The target, UPF0102 protein DCG64_05895 from Alphaproteobacteria: MRPAQADRRQAERTGRIAELAALAWLVCMGHRFLARRYRAAGGEIDLVVRRGRVIIFCEVKYRRPAGHDGMPSPAQQRRICNAAREFIARHHISPDLECRFDLIRISPFTWRESLPLQHLRDAWWCDPA

The starting design, a 63-residue minibinder: QNEEISEKARKILKVLIRKVFKIFNRAVENGDDDDDDVEKELEILLELLLKVREKFIKLREKQ

The binder lays two helices against a target helix that runs from charged Arg13 and Arg16 through a largely nonpolar stretch, Ile17 to Cys28. Neighbouring target strands and loops, including Tyr62 and Pro108, complete the site. All structures and binding effects described here are computed, not measured. Each variant is compared with the reference, the best design up to that point.

What happens when E39K and L49Y are made together? In the binder's second helix, Glu39 forms a salt bridge with target Arg16, and Leu49 rests against target Ala24 and Cys28.

Result: Predicted affinity falls sharply, and no reliable binding arrangement emerges. Lysine may repel Arg16 and tyrosine may crowd the target helix, but their effects cannot be separated here. The starting design remains the reference.

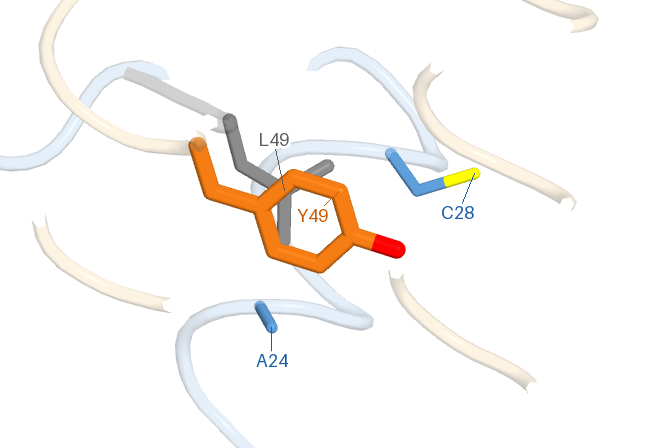
L49Y beside target Ala24 and Cys28, with the old side chain gray, the new one orange and target residues blue. Throughout, dashed lines are the polar contacts of just the one model drawn; the description keeps to bonds found in a majority of the models.

How does I17L fare? Binder Ile17, in the first helix, contacts target Ala24, Trp25 and Cys28.

Result: Predicted affinity increases, and this variant becomes the reference. Leu17 meets the same residues, so the contacts alone do not explain the gain; its different branching may fit the surface better.

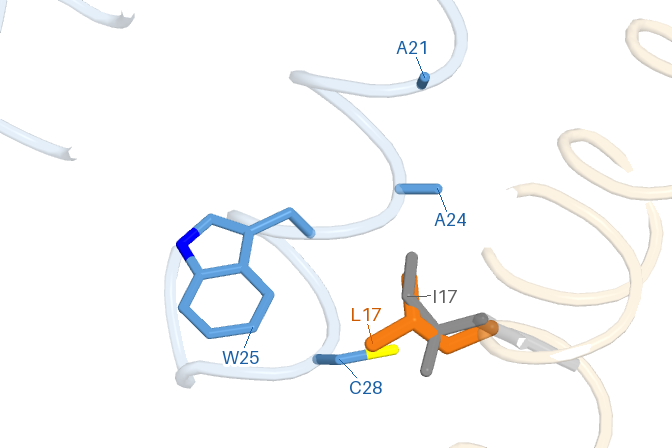
I17L with target Ala21, Ala24, Trp25 and Cys28.

What does D36E do? Binder Asp36, in the second helix, only grazes target Arg13.

Result: The substitution is predicted to be tolerated, with no clear gain, and is not kept. The longer Glu36 finds no lasting partner. Elsewhere, binder Asn25 gains contact with target Pro108, while binder Phe21 loses target Leu115.

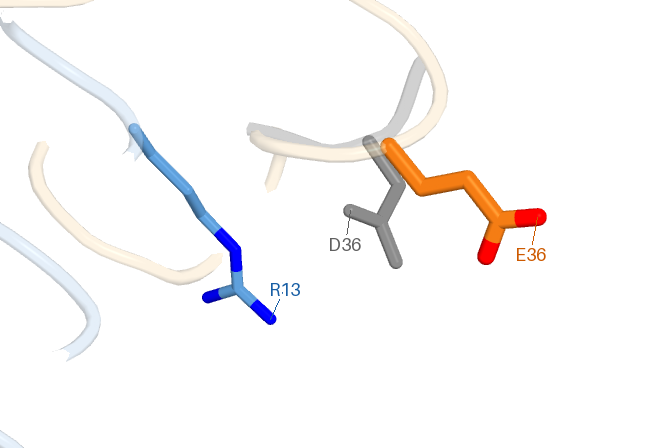
D36E near target Arg13.

What follows from pairing V28A with L42F? Binder Val28, in the first helix, touches target Tyr62, and binder Leu42, in the second, lies against target Ile17.

Result: The pair is predicted to be severely damaging and is dropped. The binder can no longer be placed with confidence. Alanine may leave a gap, phenylalanine may be too bulky, or both.

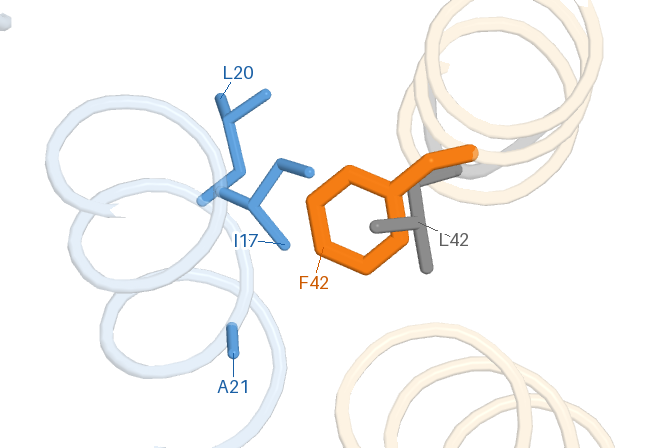
L42F with target Ile17, Leu20 and Ala21.

What if L46F and L49Y put two aromatic rings on the second helix? Binder Leu46 contacts target Leu23 and Ala24, while binder Leu49 contacts target Ala24, Val27 and Cys28.

Result: Predicted affinity decreases greatly, and the reference stands. No dependable complex is modelled, possibly because the closely packed helices lack room for one or both rings.

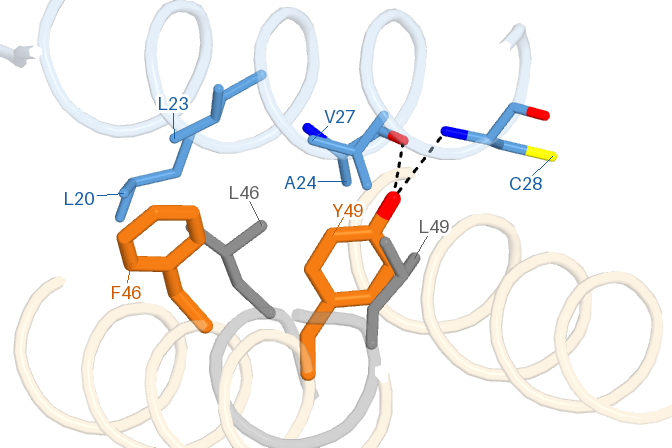
L46F and L49Y with target Leu20, Leu23, Ala24, Val27 and Cys28.

How does E39N affect the design? It puts a shorter, neutral amide in place of binder Glu39, the partner of target Arg16.

Result: Predicted affinity falls, so Glu39 stays. Asn39 merely brushes target Ile17 and Leu20, and the lost salt bridge is the likely cost. The earlier lysine could not have supplied that charge pairing either.

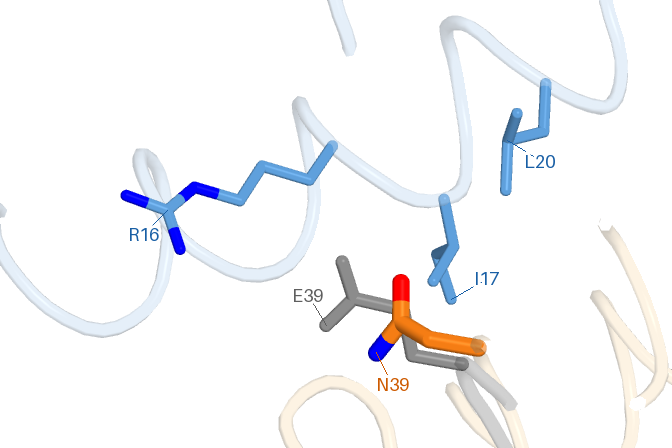
E39N with target Arg16, Ile17 and Leu20.

What about the same exchange one turn along, E43N? Binder Glu43 leans on target Leu20.

Result: Predicted affinity is essentially unchanged, and the reference is retained. Asn43 still reaches Leu20, a contact that apparently needs no negative charge. Binder Phe21 also trades target Leu115 for Trp111.

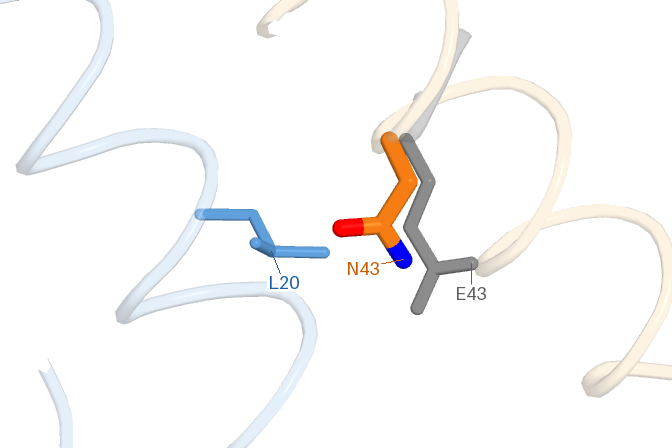
E43N beside target Leu20.

What comes of combining V20N and F21Y in the first helix? Binder Val20 covers target Ala21 and Ala24, and binder Phe21 sits among target Ala21, Trp25, Leu115 and Pro116.

Result: The combination is predicted to be highly damaging, yields no trustworthy placement and is discarded. Both substitutions bring polar groups into a nonpolar patch, where they may lack hydrogen-bond partners. Either could be responsible.

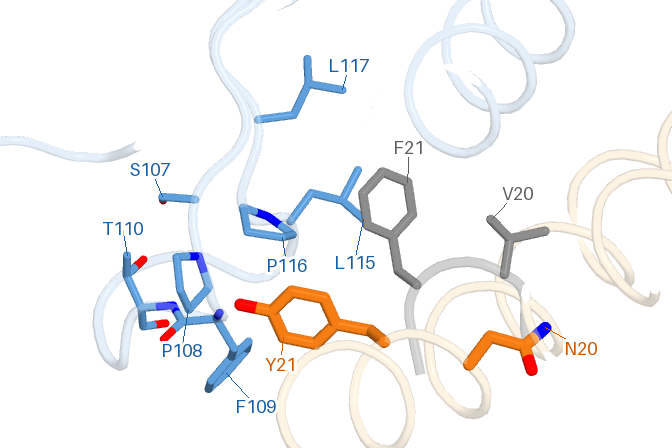
V20N and F21Y, laid onto the earlier design's pose, with target Ser107 to Thr110 and Leu115 to Leu117.

What does the charge reversal D35K bring? Binder Asp35, early in the second helix, lies against target Arg13.

Result: Predicted affinity rises, and D35K joins I17L in the reference. Lys35 keeps the Arg13 contact, reaches target Ile17 and hydrogen-bonds to target Thr14, while binder Asp36 gains a salt bridge with Arg13. Lysine's long chain probably adds packing while its neighbour supplies the charge pairing.

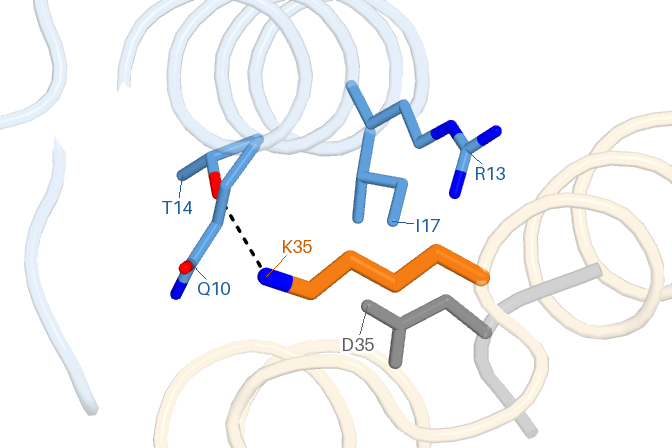
D35K with target Gln10, Arg13, Thr14 and Ile17.

How does the design respond to N2I? Binder Asn2, at the start of the first helix, has no persistent contact with the target.

Result: Predicted affinity stays about level, and the substitution is left out. Ile2 does not engage the target either. The hydrogen bond from binder Lys35 to target Thr14 disappears, which suggests that it contributes little.

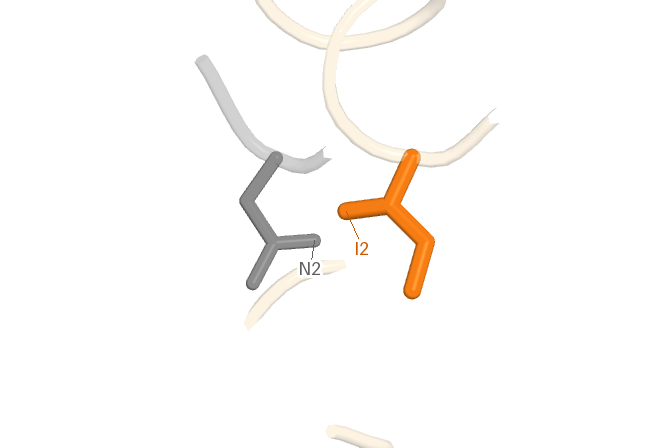
N2I, with no target residue close enough to be drawn.

What is the effect of L42W? Binder Leu42 now nestles against target Ile17 and Leu20.

Result: Predicted affinity falls steeply, with no convincing bound structure, and Leu42 is retained. Tryptophan is probably too large for this spot, a reading that also fits the earlier variant containing L42F.

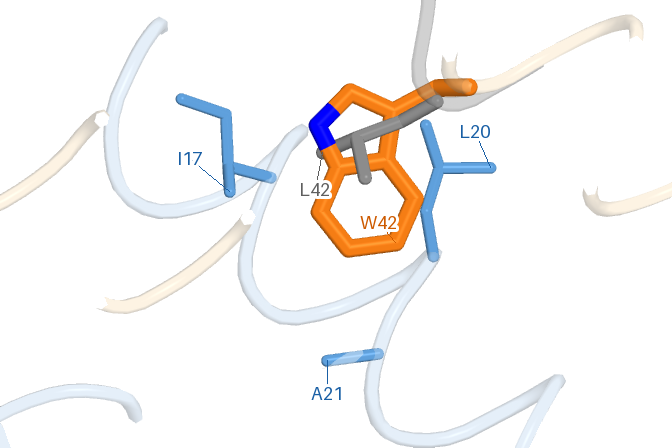
L42W with target Ile17, Leu20 and Ala21.

Where does L17A lead? Binder Leu17 spans target Ala24, Trp25 and Cys28.

Result: This substitution is predicted to be strongly damaging and is not adopted. Ala17 reaches only Cys28, and a new contact between binder Val38 and target Ile17 does not compensate. A methyl group seems too small for the surface that leucine or isoleucine covers.

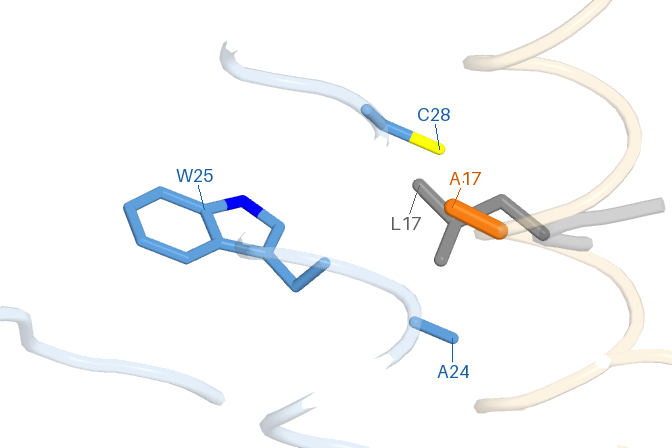
L17A with target Ala24, Trp25 and Cys28.

How does L49K compare with the reference? Binder Leu49 sits against target Ala24, Val27 and Cys28.

Result: There is a large decrease in predicted affinity, and the binder's position becomes uncertain. The likely reason is the cost of burying a charge in a nonpolar patch. Leu49 stays.

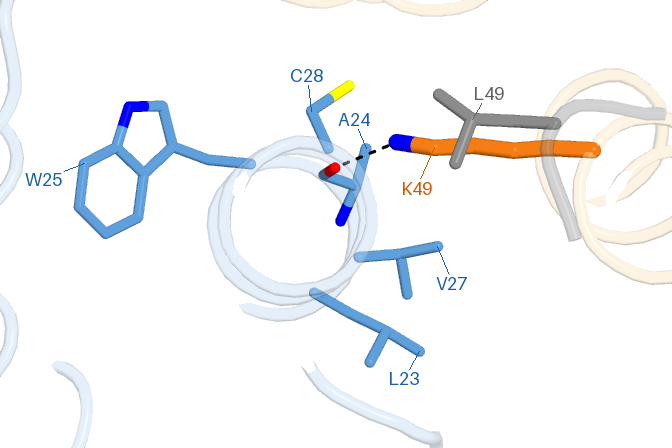
L49K with target Leu23, Ala24, Trp25, Val27 and Cys28.

What do R18Q and E29M do together? Binder Arg18 and Glu29 both lie in the first helix, and neither touches the target consistently.

Result: The pair is predicted to be advantageous, and both enter the reference. Gln18 remains out of contact, whereas Met29 settles against target Pro108 and Thr110. Binder Val38 gains target Ile17, and binder Lys35 gains target Gln10 while losing its hydrogen bond to Thr14. Methionine's flexible, nonpolar reach to the loop is a plausible explanation, but neither substitution is tested alone.

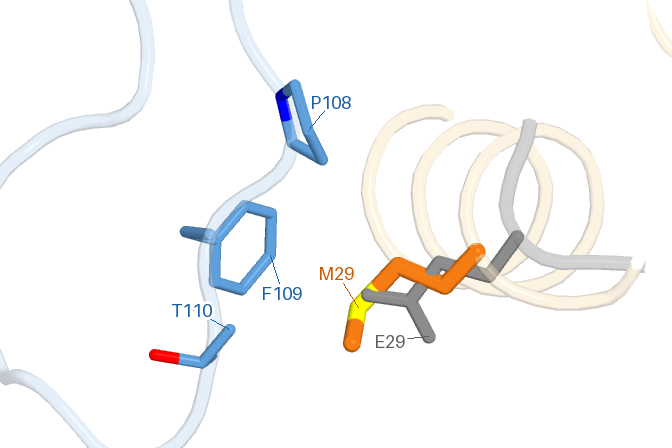
E29M with target Pro108, Phe109 and Thr110.

What happens with K11Q plus L50I? Binder Lys11, in the first helix, has no regular target partner, while binder Leu50, in the second, contacts target Val27 and Phe33.

Result: Predicted affinity hardly moves, and neither is carried forward. Gln11 stays off the interface, and Ile50 keeps both of leucine's partners.

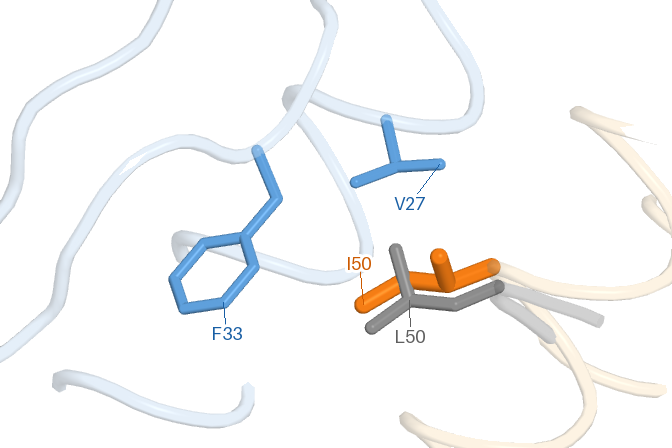
L50I with target Val27 and Phe33.

How do I44E and L49A fare as a pair? In the binder's second helix, Ile44 makes no sustained target contact, and Leu49 meets target Ala24, Val27 and Cys28.

Result: Predicted affinity decreases, so the reference holds. Glu44 finds no partner, and Ala49 only skims Val27 and Cys28. Binder Leu13 gains target Cys28, but binder Leu17, Phe21 and Lys35 lose target Ala24, Ala21 and Gln10, respectively. Lost packing at position 49 may loosen the wider interface, though I44E could also contribute.

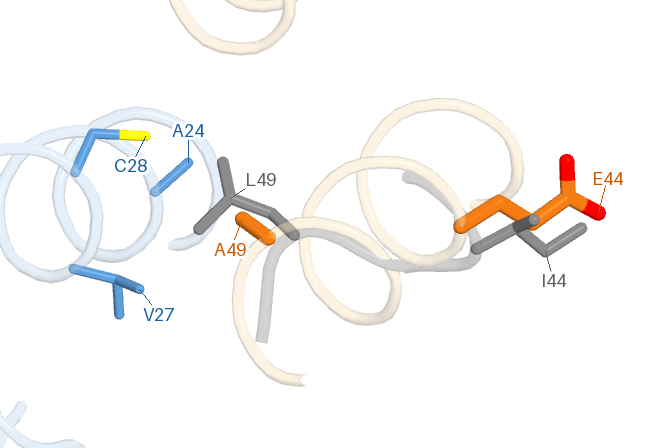
I44E and L49A with target Ala24, Val27 and Cys28.

What does L50I do by itself? It changes the branching of binder Leu50, which rests on target Val27 and Phe33.

Result: It is predicted to be tolerated, without clear benefit, and Leu50 is kept. Ile50 touches the same residues, so this patch appears to accept either shape.

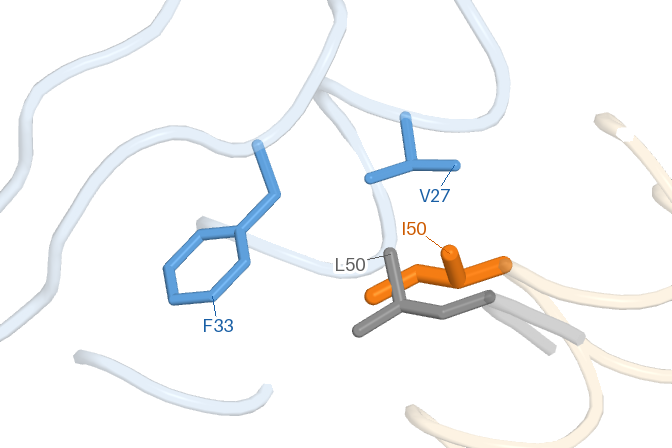
L50I beside target Val27 and Phe33.

The best design carries I17L, R18Q, E29M and D35K. Its interface is modelled with confidence, and its predicted affinity is far above that of the start.

Its sequence: QNEEISEKARKILKVLLQKVFKIFNRAVMNGDDDKDDVEKELEILLELLLKVREKFIKLREKQ

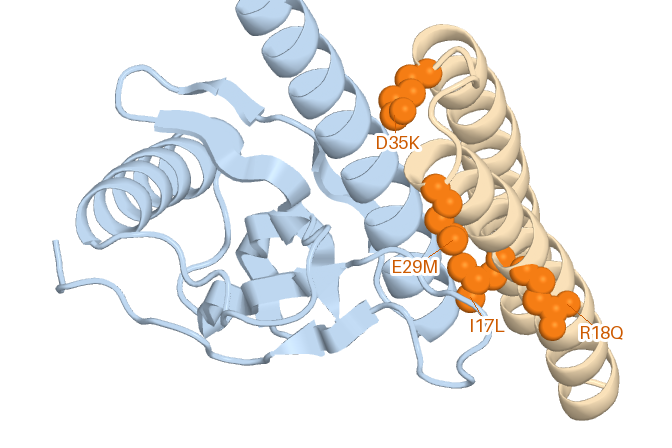
The whole final complex, with the target pale blue, the binder pale orange and the side chains that differ from the start as orange spheres.

Against this target, the predictions favor a closely fitted nonpolar core. Leucine suits binder position 17, against target Ala24, Trp25 and Cys28, as well as positions 42, against target Ile17 and Leu20, and 49, against target Ala24, Val27 and Cys28. Binder Val20, Phe21, Val28 and Leu46 extend this core, although they are changed only in paired substitutions, and position 50 accepts leucine or isoleucine. Binder Phe24 packs broadly and Arg53 hydrogen-bonds to the backbone of target Gly30, but neither is varied.

At the edges, the predictions favor acidic side chains at binder positions 36 and 39, facing target Arg13 and Arg16, with lysine preferred to aspartate at 35. Methionine at 29, beside target Pro108 and Thr110, is favored in combination with glutamine at 18. They argue against alanine at 17, tryptophan at 42, lysine at 49 and loss of the acid at 39. Less directly, they also discourage aromatic rings at 46 and 49, phenylalanine at 42, alanine at 49 and polar groups at 20 and 21.